# Reshaping a nanobody surface against a bacterial cell-wall ligase

The target is UDP-N-acetylmuramoylalanyl-D-glutamate--2,6-diaminopimelate ligase from *Haemophilus influenzae*, in a sequence that may cover only one of its domains.

Target sequence: MKKLTALFNLPELKNDIELHNMVLDSRKVKAGDLFVAIKGHQVDGNQFIDSALHSGASAVVSETELSSEHLTVAFIRNVPVVKYYQLARHLSSLADVFMIRPLKI

Starting nanobody, numbered sequentially along the chain: QVQLQESGGGLVQPGGSLRLSCAASGSLSRISIVGWYRQVPGKERELVATIVGDDNTYFADSARGRFTISRGNAKNTVYLQMNNLKPEDTAVYYCWSFRFTPRGEETWGQGTQVTVSS

Co-folded model of the target and the binder:
Amino acid sequence: MKKLTALFNLPELKNDIELHNMVLDSRKVKAGDLFVAIKGHQVDGNQFIDSALHSGASAVVSETELSSEHLTVAFIRNVPVVKYYQLARHLSSLADVFMIRPLKI
Amino acid sequence: QVQLQESGGGLVQPGGSLRLSCAASGSLSRISIVGWYRQVPGKERELVATIVGDDNTYFADSARGRFTISRGNAKNTVYLQMNNLKPEDTAVYYCWSFRFTPRGEETWGQGTQVTVSS
Repeated sequence: MKKLTALFNLPELKNDIELHNMVLDSRKVKAGDLFVAIKGHQVDGNQFIDSALHSGASAVVSETELSSEHLTVAFIRNVPVVKYYQLARHLSSLADVFMIRPLKI
Repeated sequence: QVQLQESGGGLVQPGGSLRLSCAASGSLSRISIVGWYRQVPGKERELVATIVGDDNTYFADSARGRFTISRGNAKNTVYLQMNNLKPEDTAVYYCWSFRFTPRGEETWGQGTQVTVSS
């Protein structure tokens, strides 16, 4: 539905990832979802990355407290985990981009 | 830091066409996403279209099949071609760019008015 490269500039990604839904609650993650892990949301969402992967998340974007000039991507169980500084401040923009669709489906 | 300037807005009859341009002061090759928002007075801004890289394009449902988005040859300019315009398309249109990088840079143009009037 939505490609991961529609959200992030990831030159290290050899094959793009198709995503179903954007989900912030790990208990609601389904196969094919993007899990968005933010800190300071009553609990630290980063604690639930492993659970989201077991539920079939196809990608994770997680908040980091370290600023960097480049996005970093780790692969856990072959799933890309994108680290993003101050992710919570950009959730509105991320959601807007996620909701729009390609011209050719 | 990139600065964005829109042009091409104006008054048009229903069913007509307009082409909006967004010129960047810096290289767009360092920008991950470029797009267009629109805003009707009293309402929230609405993301209408985006382009990622050279040709990955996305549209809101209200724009699908009527609008196209493209980069110019020099890649410092982005165009929004709007066809079959409707009164509901009347809004201020903003060029917008966002880098989903660790530094998270978001840039807005000043806006250009599009008016579709019967």

Every structure here was predicted and every change in binding was computed by a model judging those predicted interfaces; nothing was measured.

## CDR3 and CDR1

The first mutant carried R103S, in CDR3, and it was predicted to bind the target less tightly than the template, which at this stage was the starting design. The binder's R103 had only grazed the target's S67. With serine there, the model could not settle on a reliable placement for the residue. The substitution removed a long, positively charged side chain, but so slight an original contact does not really explain the loss. The template stayed as it was.

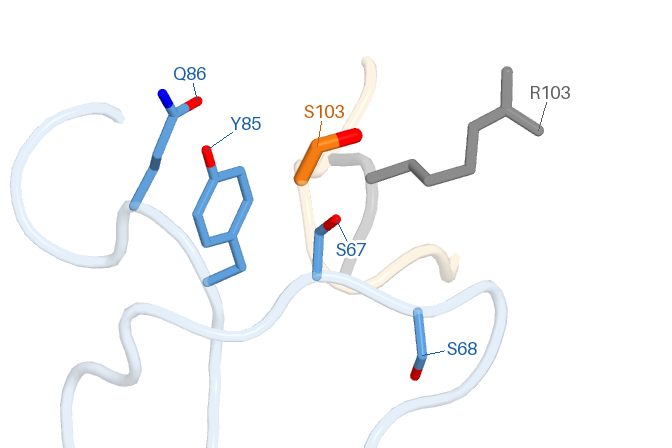
R103S in close-up, with the old side chain in gray, the new one in orange and the target's S67, S68, Y85 and Q86 in blue. Only one of the repeated predictions is pictured each time, with dashes for its possible hydrogen bonds; the text goes by what most predictions agree on, which may be fewer bonds.

Next came I33S in CDR1, and if I had to sum up its predicted effect on binding in a word, it would be "worse". In the template, the binder's I33 sat against the target's L7 and V97, a greasy side chain meeting two others. Serine is smaller and polar, so it probably could not replace that hydrophobic contact, and its position was not predicted with any confidence. I33 was kept.

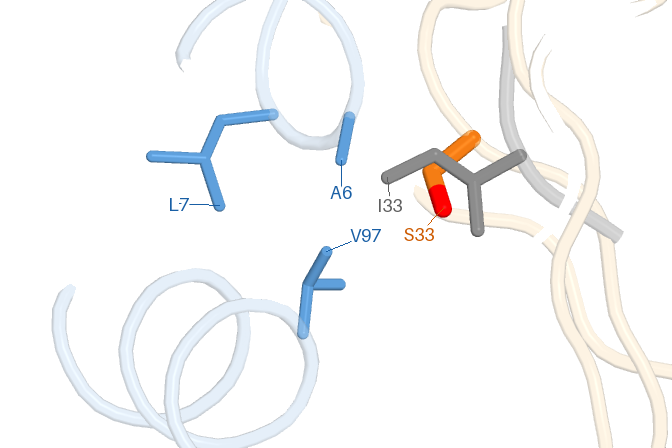
I33S in close-up, with the target's A6, L7 and V97.

The third mutant returned to CDR3 with T101F. Introducing it gave looser predicted binding. The binder's T101 had no lasting contact with the target, although its neighbor P102 rested on the target's S68 and E69. Phenylalanine is much larger than threonine, and a plausible reading is that the added ring found no good place to go: the model gave it no dependable position. The template was again unchanged.

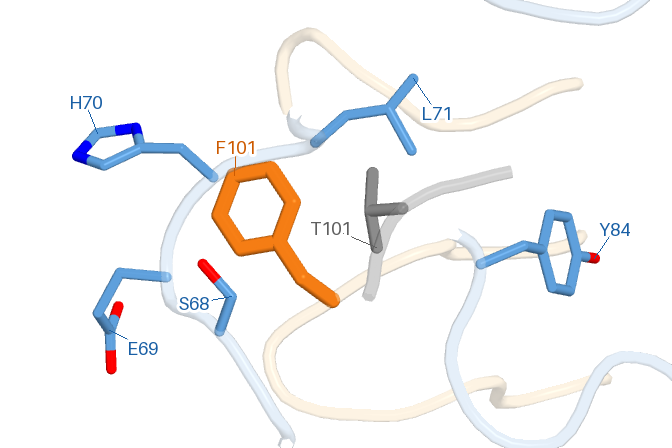
T101F in close-up, with the target's S68, E69, H70, L71 and Y84.

## CDR2 and the end of CDR3

Y58R, in CDR2, yielded a binder predicted to grip the target less firmly than the template did. The binder's Y58 had been well placed, lying against the target's A6, I100, R101 and P102. Arginine swapped an aromatic ring for a positive charge close to the target's own R101, and like charges repel, which may be why no trustworthy placement emerged. Tyrosine stayed at 58.

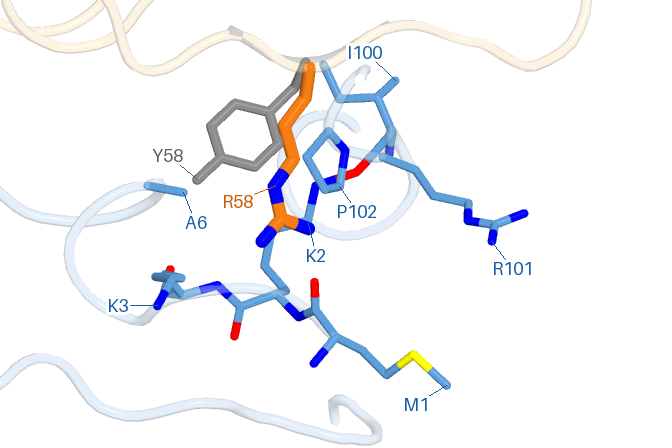
Y58R in close-up, laid onto the template's pose, with the target's M1, K2, K3, A6, I100, R101 and P102.

It was through G104K, near the end of CDR3, that the binder was modified next, and its predicted affinity held about steady. The binder's G104 had touched the target's H90 only lightly, and the lysine that replaced it made no lasting contact. Meanwhile the neighboring E105 of the binder came to rest on H90. One light contact went and another appeared beside it, which fits a neutral result. The substitution was not carried forward.

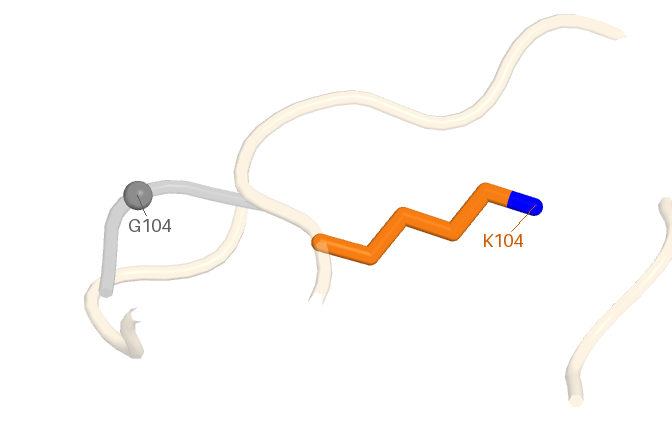
G104K in close-up, with the template laid onto the new pose and no target residue close enough to be drawn.

The F59L mutant, back in CDR2, was predicted to bind less tightly than the template. The binder's F59 did two things: its backbone hydrogen-bonded to the backbone of the target's R101, and its ring packed against the target's L103. Leucine is also hydrophobic, but it is smaller and has no aromatic ring, so it probably covered L103 less well. The model no longer placed the residue reliably, so even the backbone bond could not be counted on. F59 was retained.

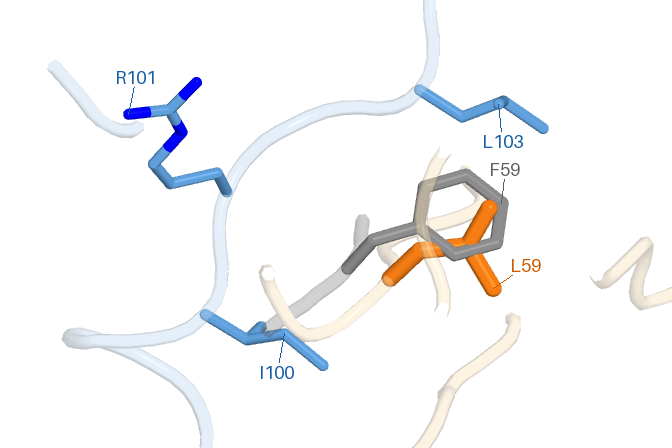
F59L in close-up, with the target's I100, R101 and L103.

Position 58 came up again with Y58E, and the one-word summary of its predicted effect would be "better", by a large margin. The tyrosine's packing on A6, I100, R101 and P102 gave way to a salt bridge between the binder's E58 and the target's K2, along with packing on the target's M99. The whole pose shifted. The binder's S32 gained a hydrogen bond to the backbone of A6, V52 settled on K2, and L47 exchanged its contacts with V97 and I100 for one with M99, while Y37 lost its packing on D96. The likeliest single reason is charge: an acid suits a surface that offers K2, where arginine at the same position did not. Y58E was carried forward into the new template.

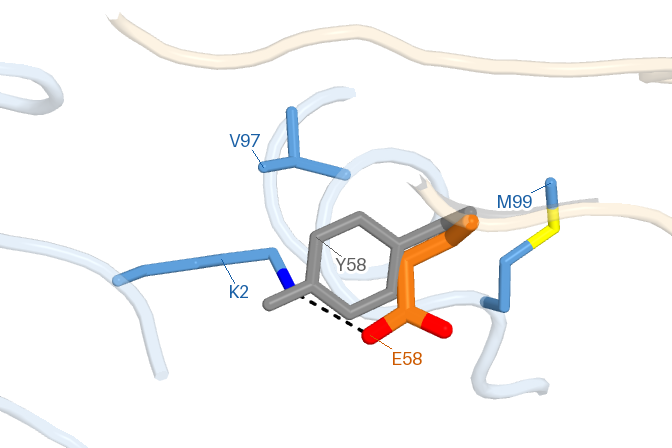
Y58E in close-up, with the template laid onto the new pose and the target's K2, V97 and M99.

With N56Q, also in CDR2, looser binding was predicted. The template's N56 hydrogen-bonded to K2 and to the backbone of M1, both on the target, and packed on K2 as well. Glutamine has the same amide group on a chain one carbon longer. It kept the packing on K2, added some on K3, and hydrogen-bonded to the backbone of K3, but the bonds to M1 and K2 were gone. The extra length seems to have carried the amide past its better partners. N56 stayed.

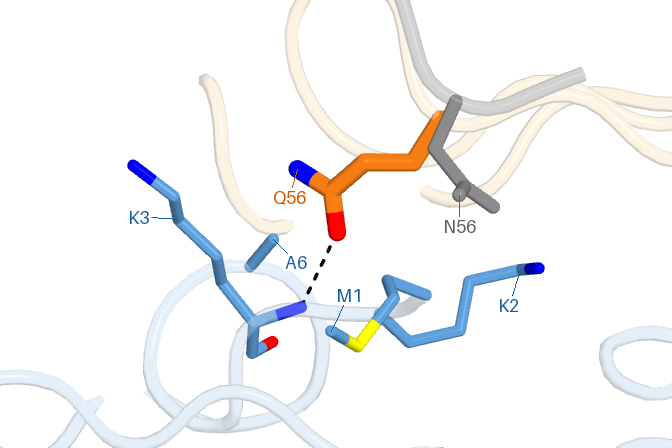
N56Q in close-up, with the target's M1, K2, K3 and A6.

G53D, in the same loop, yielded a binder predicted to grip the target far less firmly than the template. The binder's G53 had only skimmed the target's A6, and the aspartate that replaced it had no dependable position. Glycine has no side chain, so any replacement adds bulk, and this one adds a charge beside a small nonpolar alanine. That may be part of the cause, though the contacts alone do not account for so large a drop. The template kept its glycine.

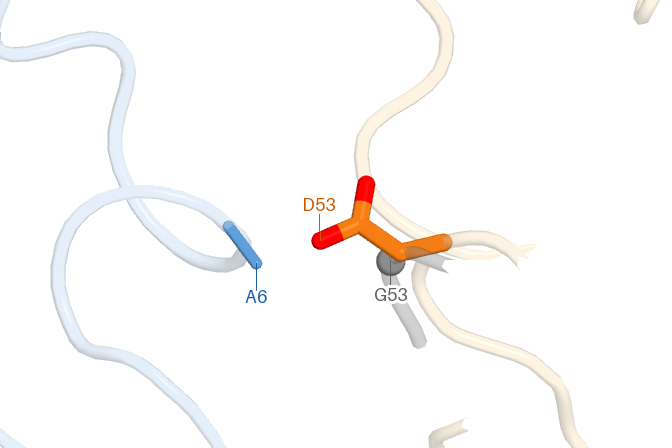
G53D in close-up, with the target's A6.

## Between CDR3 and CDR2

It was through F100K, in CDR3, that the binder changed next, and its predicted affinity rose. The template's F100 had packed on the target's L7, F8, Y84, S93 and L94. Lysine kept the contacts with L7 and F8, added N9, and formed a side-chain hydrogen bond to the backbone of T5, while the backbones of K100 and N9 also bonded to each other. The pose shifted once more. The binder's I31 now met N9, Y37 regained its packing on D96, and L47 regained V97, at the cost of S32's bond to A6, I33's contact with L7 and L47's contact with M99. Lysine's long, flexible chain can pack along its length and still hydrogen-bond at its end, which probably suited this stretch better than a purely hydrophobic ring. F100K joined Y58E in the template.

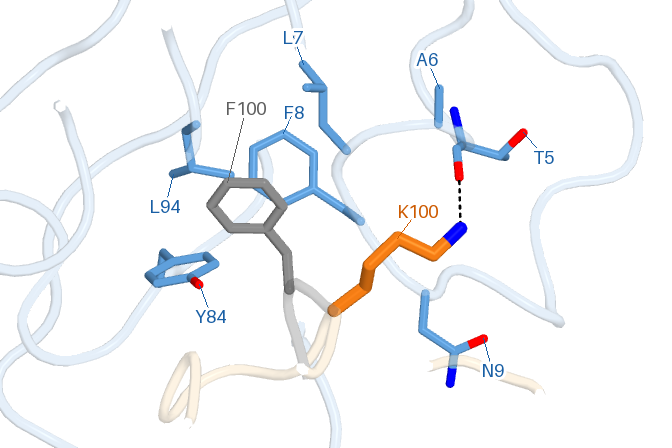
F100K in close-up, with the target's T5, A6, L7, F8, N9, Y84 and L94.

The T57D mutant, in CDR2, was predicted to bind about as tightly as the template. The binder's T57 sat at the margin, brushing the target's P102 and L103, and aspartate brushed the same two residues. A new negative charge with so little contact appears to have had little to act on. The template went on unchanged.

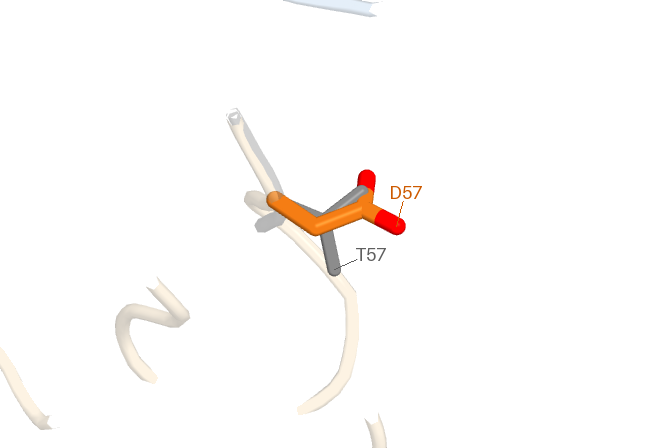
T57D in close-up, with no target residue close enough to be drawn.

The E58I mutant put a hydrophobic residue at position 58, and its predicted effect in a word was "worse", by a wide margin. By now the template's E58 held its salt bridge with the target's K2 while packing on I100, R101 and P102. Isoleucine can pack but cannot pair with a lysine, and the model found no reliable placement for it. Losing the charge is the simplest explanation. E58 stayed.

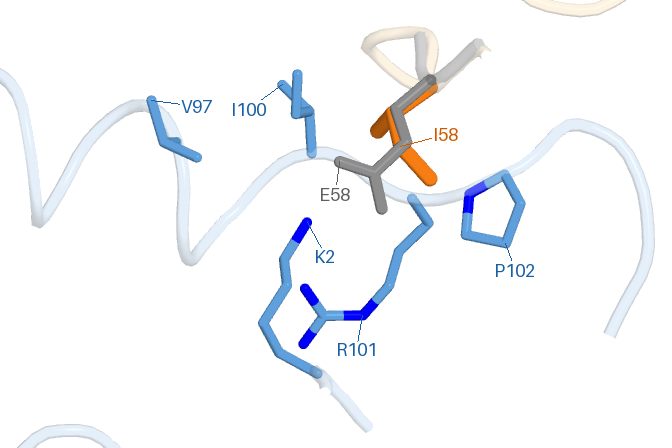
E58I in close-up, laid onto the template's pose, with the target's K2, V97, I100, R101 and P102.

E58T then tested a small polar residue at the same place, and introducing it gave looser predicted binding. This mutant was the more informative of the two, because threonine kept the packing on I100, R101 and P102 and lost only the salt bridge with K2. That again points to the value of the negative charge, though not cleanly: elsewhere in the binder, I31 lost its contact with N9 and W96 its contact with V97, while E106 gained packing on H90. Glutamate was kept.

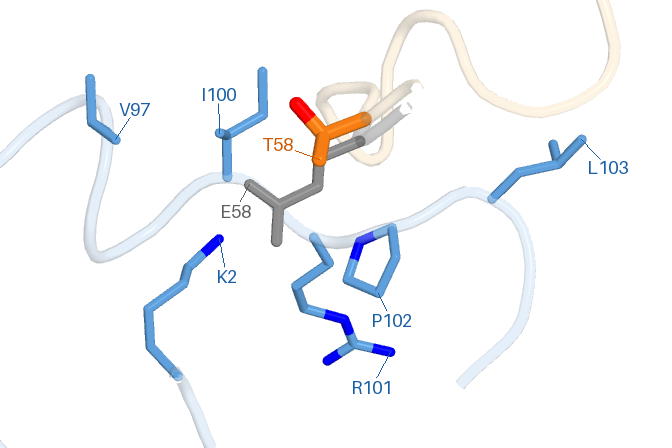
E58T in close-up, with the target's K2, V97, I100, R101, P102 and L103.

W96T, at the start of CDR3, yielded a binder predicted to grip the target far less firmly than the template. The binder's W96 covered the target's V97 with a broad aromatic surface. Threonine is far smaller and partly polar, so it probably left that hydrophobic patch poorly covered, and its own position was uncertain. The tryptophan remained.

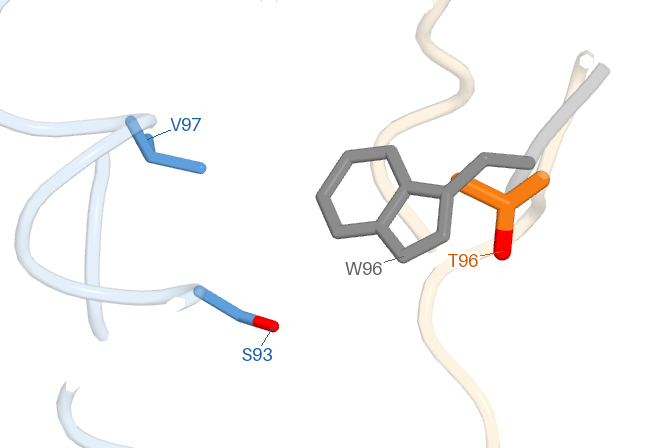
W96T in close-up, laid onto the template's pose, with the target's S93 and V97.

## The outer part of CDR3, and CDR1

It was through R99K, in CDR3, that the binder was altered next, and its predicted affinity rose. Neither the arginine nor the lysine made a lasting contact with the target, and the positive charge was the same. The one recorded gain lay elsewhere, where the binder's E106 came to pack on the target's H90. Why so mild a swap should help is not clear from the contacts. R99K was added to the template alongside Y58E and F100K.

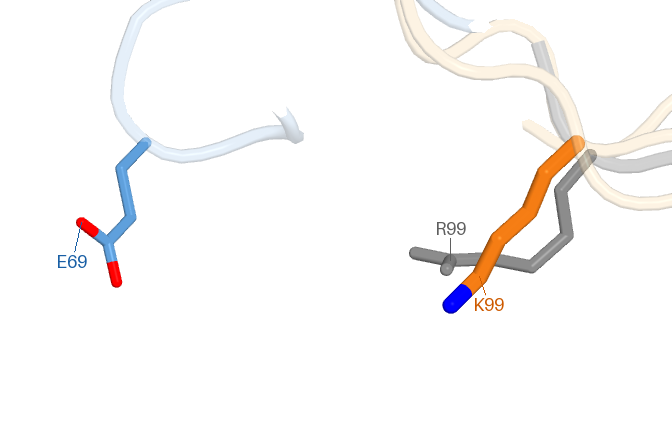
R99K in close-up, with the target's E69.

The I31L mutant, in CDR1, was predicted to bind about as tightly as the template. The binder's I31 packed on the target's N9, and leucine only brushed it. The two side chains are equally hydrophobic in character and the same size, so a small difference in contact at this spot seems to have cost little. Isoleucine was left in place.

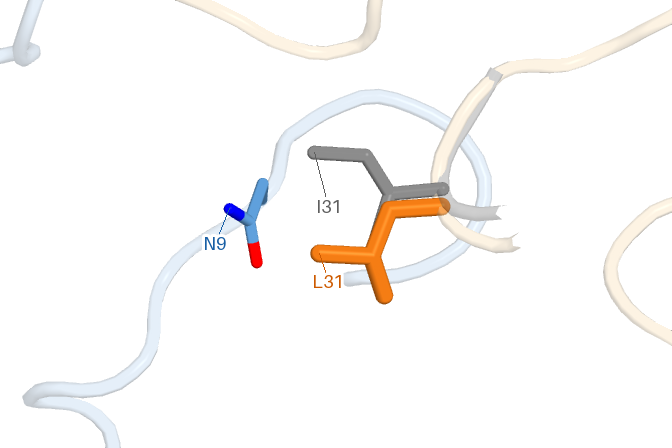
I31L in close-up, with the target's N9.

## The finished design

The best design therefore carried Y58E, F100K and R99K, and its predicted binding was far better than that of the starting nanobody.

Final nanobody: QVQLQESGGGLVQPGGSLRLSCAASGSLSRISIVGWYRQVPGKERELVATIVGDDNTEFADSARGRFTISRGNAKNTVYLQMNNLKPEDTAVYYCWSFKKTPRGEETWGQGTQVTVSS

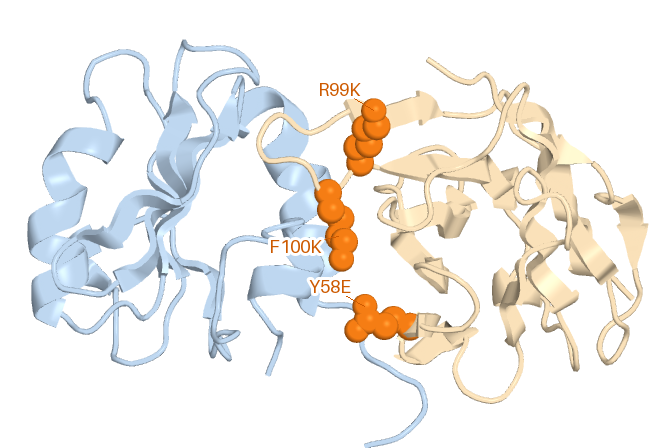
The whole final complex, with the target in pale blue, the binder in pale orange and the side chains that differ from the start as orange spheres.

## What this target wants from a binder

The predictions favor a negative charge facing the target's K2. At position 58, glutamate was computed to beat tyrosine by a large margin, and both isoleucine and threonine lost ground when they replaced it. Arginine also did worse than tyrosine there. An acid that can also pack on I100, R101 and P102 looks like the best choice, and a positive charge is one to avoid. Nearby, asparagine at 56 was favored over the longer glutamine, and position 53 is best left as glycine.

The hydrophobic center asks for hydrophobic side chains. W96 and I33 both cover V97, and small polar replacements were predicted to weaken binding. F59 belongs with them: even leucine was a step down over L103.

Position 100 suits a long side chain that can both pack and hydrogen-bond. Lysine there reached the backbone of T5 while lying along L7, F8 and N9, and was favored over phenylalanine. Lysine was also favored at 99, but with no contact to explain it, that is a result to use rather than a rule to extend.

At the edges, contact is a poor guide to risk. Positions 31, 57 and 104 tolerated the single change tried at each, yet R103S and T101F were both predicted to hurt despite little or no contact beforehand. Bulk at 101 and loss of the arginine at 103 are best avoided.

Several other binder residues support the final model but were never varied: Y37 on D96, L47 on D96, V97 and I100, R64 on the backbone of R101, P102 and L103, F98 on H90 and L94, and E106 on H90 and S93. Keeping them is the cautious choice, though their individual worth remains untested even in the computation.